The target was a bacterial NADH dehydrogenase, or a domain of it: MKSPKTITICMGSSCFSRGNNQNLKIIQEIISGYEGIDVQLSGALCQEQCSKGPVLYLGDTMFSCVDSSEIADLVETYINS

The starting antibody Fv, numbered sequentially along each chain, was: VH: EVQLVQSGAEVKKPGESLRISCKGSGYTLRYQPVEWVRQMPGKGLEWMGDIVLHKSVTTYSPSFQGHVTISADKSISTAYLQWSSLKASDTAMYYCARQSDGRAIPFAYWGQGTLVTVSS VL: DIVMTQTPLSLPVTPGEPASISCKSSQSLRPNLLGKIDLTWYLQKPGQSPQLLIYWVSKRASGVPDRFSGSGSGTDFTLKISRVEAEDVGVYYCQNYNLDSVTFGQGTKLEIK

The predicted pose of the binder on its target:
């Protein structure tokens, strides 16, 4: 049994206002379309200022400056890897 | 494999401009900062700043803000460090670095370094 | 800004003996979004680029011998070498990373005496 896929998204106000609010919705929709895979989605607060927002992790890999036009491809690639 | 290849050594005079480069190979993770580090002769490592290539978002160390320019050309996976007017005190080894693929380990991969010598 | 202070700055060691390097931060290090402390150790061998030794306080990078270990919490972090070998000569740096700022310690030069 493989470890579950994990997605950690920055819920800090800066990352949220820069686009992680929309990214979160897109991620939730993608996950709901996958049956029988173990994907864990969690939120965390980033450091006080994050000029490189929006920030998220796919597994242990950090991605910065991710906007809504990019998030679906990144997440789909990770889930299916 | 992620590799960082830097441009070759430079010998310059004070007041001249210079741009050095750091090219990533196997670059599929353009969402991650490319870091610049200075090492003056016989001295330690000093972080200068970084850039996220796909949006050209830069962060500068306060010690280097206004003294260098960090830029990128994402189409060739290359970050740049440049001076408009070099000083003798800019003589140093300059490294680029980035995190590893598959783990967010800061500065996991380092370029070979670019030696910049500025003398009158 | 966080200041990382290493001690000692010079560390002469007899081969086969243990070595210990301290790295202290000016304030407690905050975890990243994965809950890990980004406290990293590098070795710069003579004439080479720095190379990763230890990340997330205590995790050995691939290919690093198990005689190297890292530990610490809060403001106090330590790199230990259980038995120093000739190939361990070089300058050791600790580092704290976050997305807005990166700080290195001053370096510790390890030499065989």
């Amino acid at each position: 049994m493989k470890s579950p896929k994990t997605i950690t998204i920055c819920m800090g106000s800066s990352c949220f206002s820069r686009g992680n609010n929309q990214n979160l919705k897109i991620i939730q929709e993608i996950i709901s379309g996958y049956e029988g895979i173990d994907v864990q989605l969690s939120g965390a607060l980033c450091q006080e200022q994050c000029s490189k927002g929006p920030v998220l992790y796919l597994g242990d890999t950090m991605f910065s400056c991710v906007d809504s036009s990019e998030i679906a491809d990144l997440v789909e690639t990770y889930i299916n890897s | 494999e992620v590799q960082l290849v830097q441009s070759g050594a430079e010998v310059k005079k004070p007041g001249e401009s210079l741009r050095i480069s750091c090219k990533g190979s196997g670059y599929t993770l353009r969402y991650q900062p490319v870091e610049w580090v200075r090492q003056m002769p016989g001295k330690g490592l000093e972080w200068m700043g970084d850039i996220v290539l796909h949006k050209s978002v830069t962060t500068y160390s306060p010690s280097f803000q206004g003294h260098v320019t960090i830029s990128a050309d994402k189409s060739i996976s290359t970050a740049y460090l440049q001076w408009s007017s070099l000083k003798a005190s800019d003589t140093a080894m300059y490294y680029c670095a980035r995190q590893s693929d598959g783990r967010a380990i800061p500065f996991a991969y380092w370029g070979q370094g670019t030696l910049v010598t500025v003398s009158s | 800004d966080i200041v990382m202070t290493q001690t000692p700055l010079s560390l002469p060691v007899t081969p086969g003996e243990p070595a210990s390097i301290s790295c202290k931060s000016s304030q407690s290090l905050r975890p990243n979004l994965l809950g890990k402390i980004d406290l990293t150790w590098y070795l710069q061998k003579p004439g080479q680029s720095p190379q990763l030794l230890i990340y997330w306080v205590s995790k050995r990078a691939s290919g690093v011998p198990d005689r190297f270990s890292g530990s610490g919490s809060g403001t106090d972090f330590t790199l230990k070498i259980s038995r120093v070998e000739a190939e361990d000569v070089g300058v050791y740096y600790c580092q704290n990373y976050n997305l807005d700022s990166v700080t290195f310690g001053q370096g510790t030069k390890l030499e065989i005496k």

All structures and binding changes described here were computed from modelled interfaces rather than measured.

The first variant carried serine in place of VH Tyr31, glutamate in place of VH Asp50 and valine in place of VH His54. On the target, the tyrosine had lain against Phe63, Glu70 and Leu74, the aspartate had paired with Lys52, and the histidine had hydrogen-bonded to Glu70. Predicted affinity decreased sharply, and the starting sequence remained the parent. No reliable complex emerged to show why.

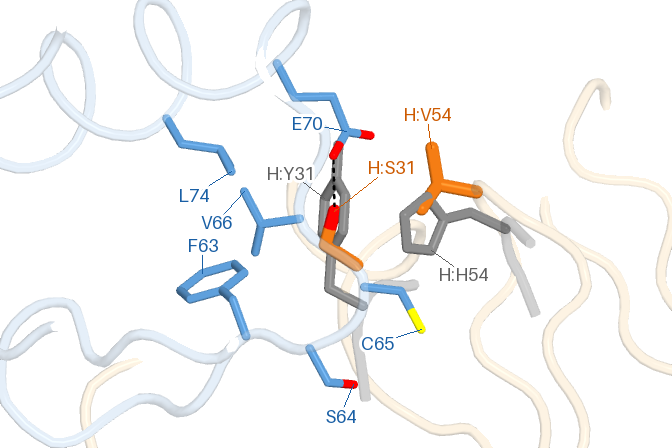
Serine at VH 31 and valine at VH 54 near target Phe63 and Glu70, with old side chains gray, new ones orange and target residues blue. The close-ups each come from a single predicted structure, whose polar contacts are dashed; some don't hold up in repeat predictions, and the text doesn't count them.

Next came proline in place of VH Asp101, which had no stable contact, and methionine in place of VL Leu33, which lay on a largely hydrophobic target patch including Cys10, Leu45, Val55 and Tyr57. This better predicted binder became the parent sequence. Methionine left target Val55 but reached Thr8 and Ile9, while VL Asp100 gained a salt bridge to target Lys52. The longer, flexible side chain may have fitted better, or proline may have stiffened CDR-H3.

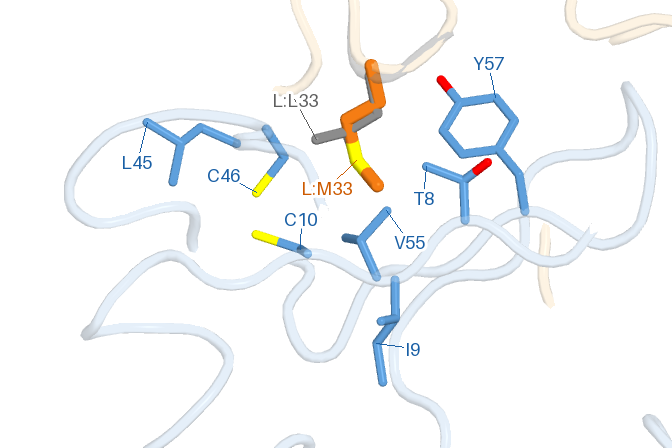
Methionine at VL 33 near target Thr8, Ile9 and Tyr57.

Asparagine in place of VH His54 was combined with leucine in place of VL Met33 and glycine in place of VL Leu99. The old residues had touched, respectively, target Cys65 and Glu70, the hydrophobic patch, and a surface including Val55 and Met62. Computed binding was essentially unchanged, and the parent was kept. Leucine and glycine covered less of the target, but asparagine's hydrogen bonds to Glu70 and the Cys65 backbone perhaps compensated.

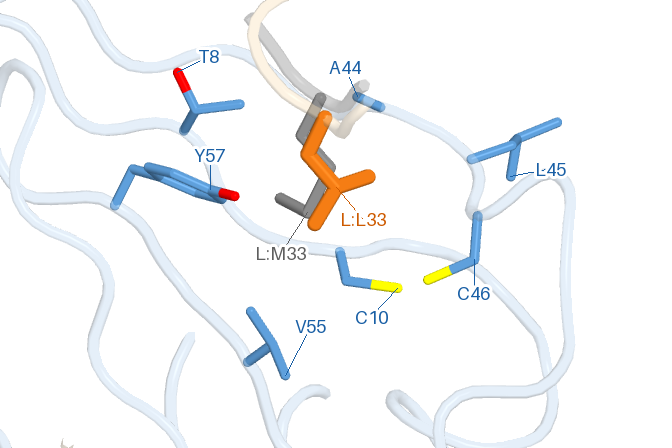
Leucine at VL 33 near target Ala44, Leu45 and Tyr57.

Another variant had, in VH, asparagine in place of Tyr31, arginine in place of Gln32 and alanine in place of Gly102. Tyrosine had covered target Phe63, Val66, Glu70 and Leu74, glutamine had bonded to the Met62 backbone, and glycine had grazed Asp60 and Thr61. It underperformed in silico. New hydrogen bonds to the target formed, but may not have repaid the lost packing on Val66 and Leu74 or the lost salt bridge from VL Asp100.

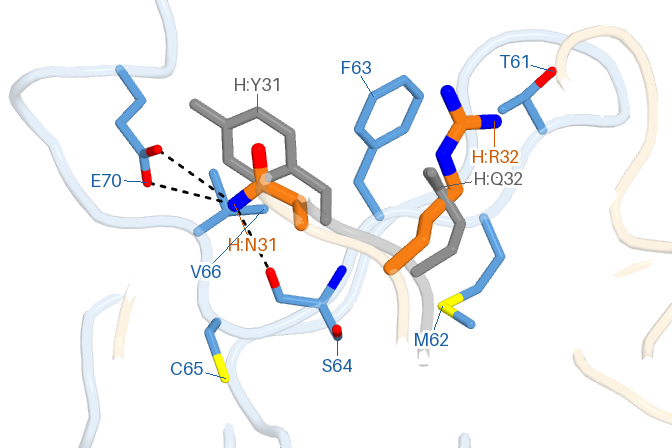
Asparagine at VH 31 and arginine at VH 32 near target Met62, Phe63 and Ser64.

Leucine in place of VH Gln32, tyrosine in place of VH Pro101 and phenylalanine in place of VL Met33 followed. Glutamine had bonded to target Met62, proline had no lasting contact, and methionine had filled the hydrophobic patch. Computed binding went down steeply. The Fv could not be placed with confidence, although a leucine side chain could not have kept glutamine's hydrogen bond.

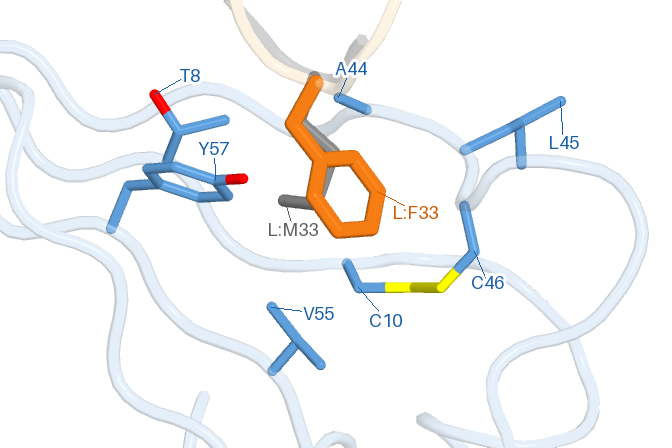
Phenylalanine at VL 33 near target Cys10, Leu45 and Tyr57.

VH then received threonine in place of Tyr31, glutamate in place of Gln32 and methionine in place of Ala104. Tyrosine and glutamine had held the target strand from Met62 to Ser64, while alanine had met Tyr57 and the Asp60 backbone. This was a much poorer predicted binder. Without a trustworthy model of the complex, a weakened grip on that strand was only a possible cause.

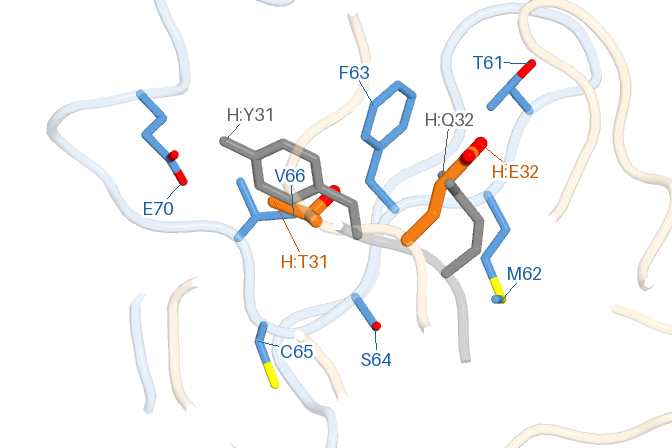
Threonine at VH 31 and glutamate at VH 32 near target Met62, Phe63 and Ser64.

Tyrosine in place of VH Pro101 and phenylalanine in place of VL Met33 returned, now with serine in place of VH Arg103, which had formed a salt bridge with target Asp60. Predicted affinity decreased. The bridge disappeared, and phenylalanine missed target Thr8 and Ile9, suggesting that a rigid ring followed the patch less well than methionine, although its effect was not isolated.

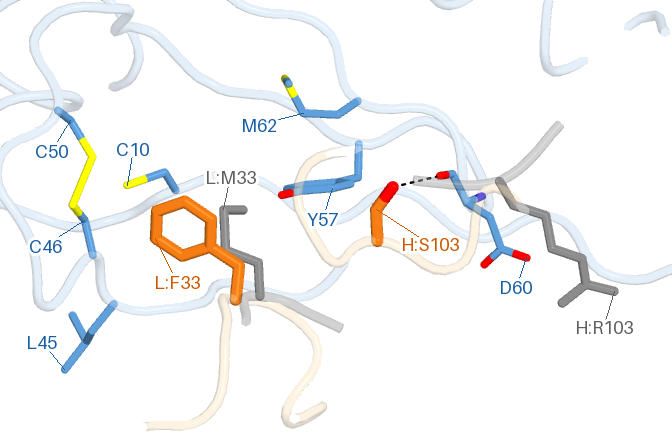
Phenylalanine at VL 33 and serine at VH 103 near target Cys46, Tyr57 and Asp60.

Serines in place of VH Arg103 and Ala104 were tested with glutamine in place of VL Leu34. All the old residues had contacted target Asp60, and the latter two also Tyr57. The variant outperformed in silico and became the parent sequence. VH Ser104 hydrogen-bonded to the target backbone at Asp60 and Met62, while VL Gln34 bonded to Asp60 and still rested on Tyr57. Neutral hydrogen-bond donors apparently suited this polar edge well enough to make the salt bridge dispensable.

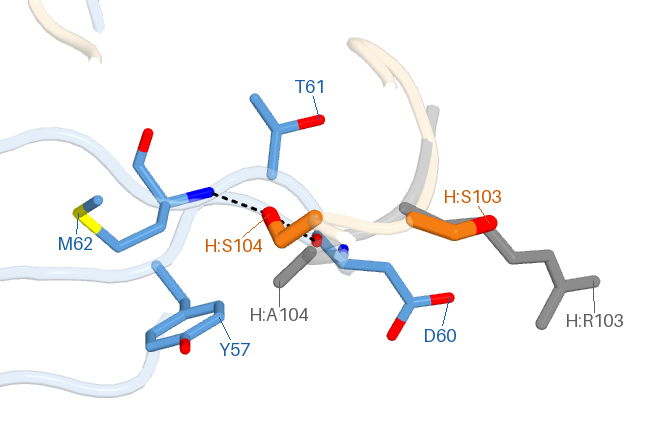
Serines at VH 103 and 104 near target Tyr57, Asp60 and Met62.

The next VH substitutions were isoleucine in place of Val34, glutamate in place of His54 and aspartate in place of Gly102. Valine had no stable contact, histidine had bonded to target Glu70, and glycine had skimmed Asp60 and Thr61. Computed binding went up, and all three were carried forward. The VH Asp102 backbone bonded to target Thr61, VH Tyr27 and Thr28 settled against target Phe63, and VH Gln32 against target Met62. Better loop seating may have outweighed the repulsion expected between VH Glu54 and target Asp67 and Glu70.

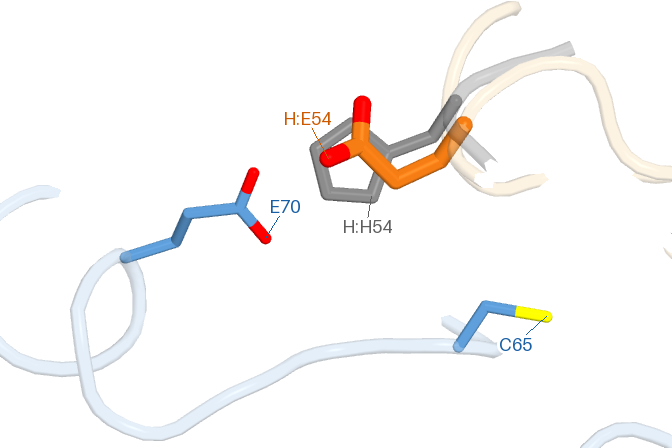
Glutamate at VH 54 near target Cys65 and Glu70.

Leucine in place of VH Asp50 and serine in place of VH Thr59 altered residues that had held target Lys52 by a salt bridge and a hydrogen bond, respectively. The pair was predicted to diminish binding greatly. Serine kept the hydrogen bond, but leucine offered only nonpolar contact, so loss of the lysine's countercharge was the likelier cause.

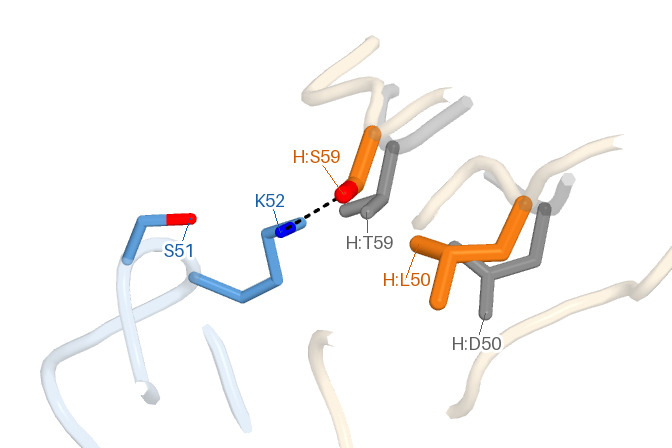
Leucine at VH 50 and serine at VH 59 near target Ser51 and Lys52.

Proline in place of VH Ser104 accompanied leucine in place of VL Met33 and serine in place of VL Leu99. On the target, the old residues had respectively engaged the Asp60 and Met62 backbone, the hydrophobic patch, and Lys52 and Val55. The result was a poorer predicted binder. Proline, which cannot donate hydrogen bonds, lost the backbone links, leucine fell short of target Thr8 and Ile9, and serine made little contact. Any of these could have contributed.

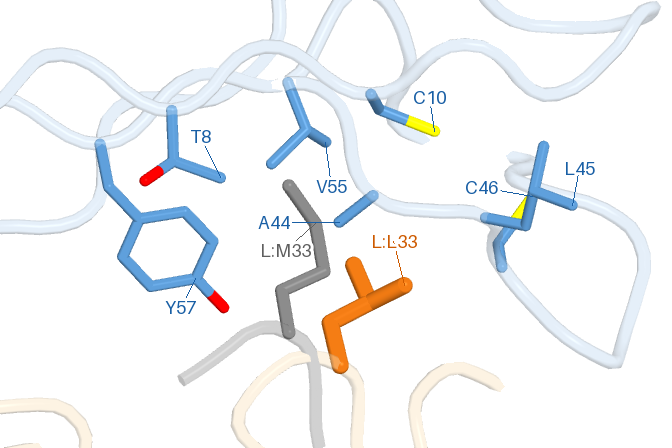
Leucine at VL 33 near target Leu45, Val55 and Tyr57.

Serine in place of VH Asp102 was paired with threonine in place of VL Gln34. The old residues had bonded to target Thr61 and Asp60, respectively. Computed binding went down. Serine preserved the backbone bond to Thr61, whereas threonine, probably too short, lost the bond to Asp60. Some CDR-H1 packing also disappeared.

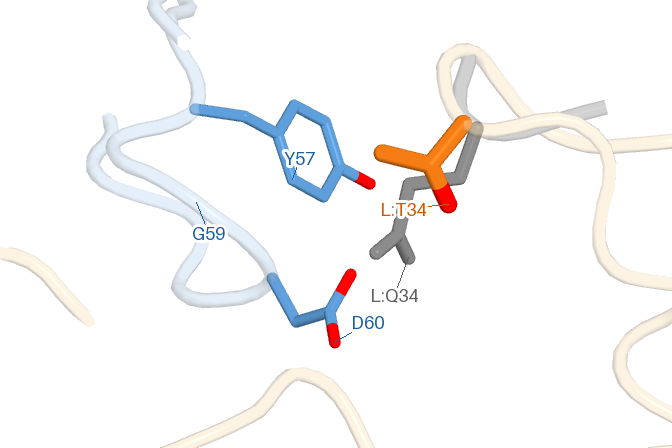
Threonine at VL 34 near target Tyr57 and Asp60.

A further variant put valine in place of VH Thr59, tryptophan in place of VH Ser104 and isoleucine in place of VL Asp100. These positions had hydrogen-bonded to target Lys52, the Asp60 and Met62 backbone, and Ser51, respectively. It underperformed badly in silico. Valine and tryptophan packed against the target, but the side-chain hydrogen bonds were gone, suggesting that nonpolar bulk could not replace them.

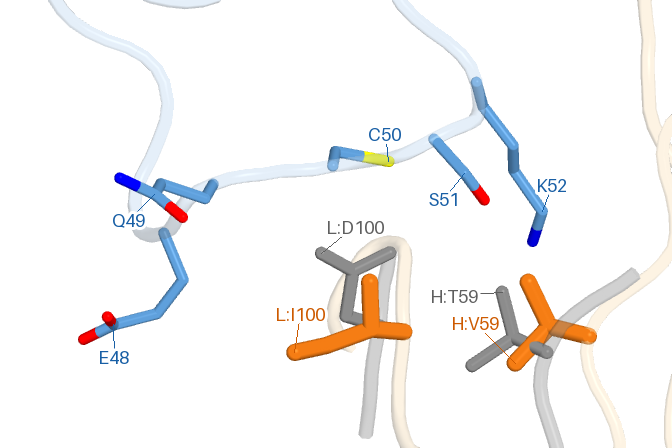
Isoleucine at VL 100 and valine at VH 59 near target Gln49, Ser51 and Lys52.

VL next received threonine in place of Gln34, which had contacted target Tyr57 and Asp60, and serine in place of Leu99, which had rested on target Lys52 and Val55. Predicted affinity decreased markedly. The glutamine's hydrogen bond and the leucine's packing were both lost. The combination may have mattered, since glycine at VL 99 had been tolerated in another background.

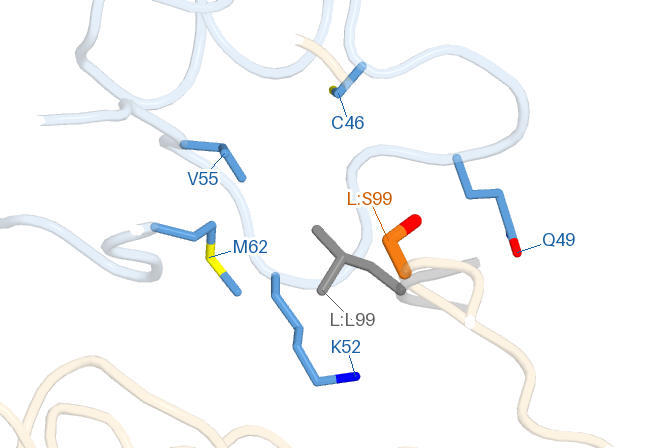
Serine at VL 99 near target Lys52, Val55 and Met62.

Leucine in place of VH Tyr31 came with alanine in place of VL Asp100. Tyrosine had covered target Phe63, Val66 and Leu74 and bonded to Glu70, and aspartate had bonded to Ser51. This was a far poorer predicted binder. Leucine retained the backbone bonds to target Ser64 but lost Phe63, Leu74 and the Glu70 bond, while alanine released Ser51. Both substitutions plausibly contributed.

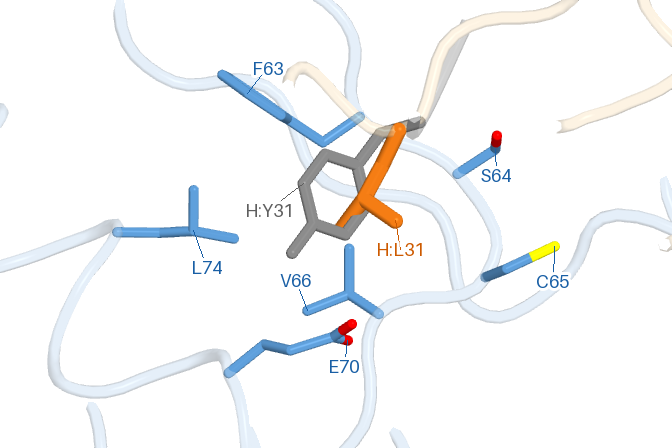
Leucine at VH 31 near target Phe63, Val66 and Leu74.

Glutamate in place of VH Pro101, valine in place of VH Ser104 and histidine in place of VL Asp100 were then combined. Proline had brushed target Thr61, serine had bonded to Asp60 and Met62, and aspartate to Ser51. The set was predicted to diminish binding severely. A backbone bond to Thr61 merely shifted from VH 102 to 101, so the lost serine and aspartate hydrogen bonds probably went uncompensated.

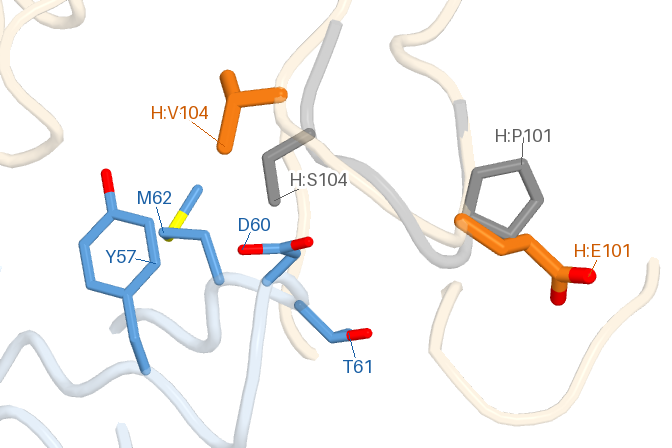
Valine at VH 104 and glutamate at VH 101 near target Asp60, Thr61 and Met62.

Isoleucine in place of VH Val52 was joined by aspartate in place of VH Glu54 and glutamine in place of VL Arg30. Valine had touched target Lys52 and Cys65, glutamate had sat near Asp67 and Glu70, and arginine had grazed Gln47. Predicted affinity decreased. The close approach of like charges was relieved, but lost packing on target Cys65, Phe63 and Lys52 may have cost more.

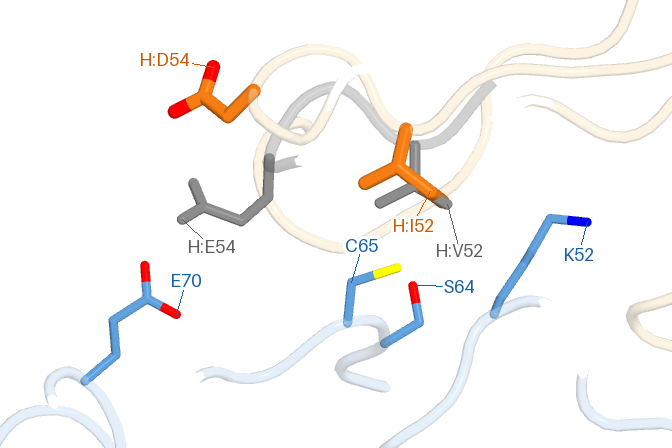
Isoleucine at VH 52 and aspartate at VH 54 near target Lys52, Cys65 and Glu70.

The best design, a far better predicted binder than the start and with a confidently modelled interface, carried VH Ile34, Glu54, Pro101, Asp102, Ser103 and Ser104 with VL Met33 and Gln34: VH: EVQLVQSGAEVKKPGESLRISCKGSGYTLRYQPIEWVRQMPGKGLEWMGDIVLEKSVTTYSPSFQGHVTISADKSISTAYLQWSSLKASDTAMYYCARQSPDSSIPFAYWGQGTLVTVSS VL: DIVMTQTPLSLPVTPGEPASISCKSSQSLRPNMQGKIDLTWYLQKPGQSPQLLIYWVSKRASGVPDRFSGSGSGTDFTLKISRVEAEDVGVYYCQNYNLDSVTFGQGTKLEIK

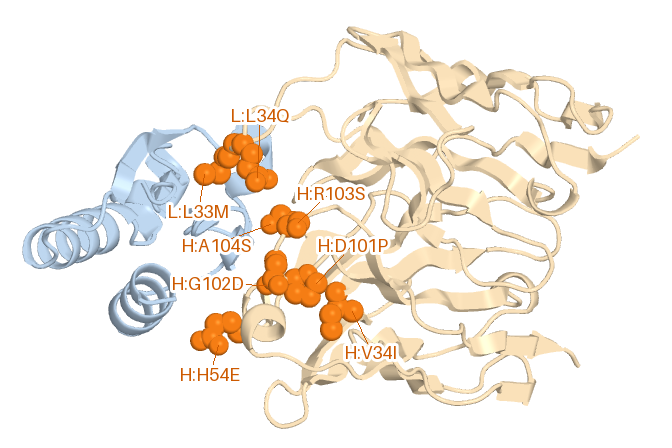
The whole final complex, with the target pale blue, the Fv pale orange and side chains differing from the start as orange spheres.

Because no substitution was tested alone, the preferences at each position remained inferences. The predictions favored two packing anchors: tyrosine at VH 31 against target Phe63, Val66 and Leu74, and flexible methionine at VL 33 on the patch around target Cys10 and Tyr57, with less certain support from leucine at VL 99. They also favored an acid at VH 50 and a hydroxyl at VH 59 for target Lys52, and aspartate at VL 100 for target Ser51. Along target Asp60 to Met62, they preferred neutral donors, namely glutamine at VH 32 and VL 34 and serine at VH 104. They disfavored variants that shrank the tyrosine, shortened VL Gln34 or exchanged these polar partners for hydrophobic side chains.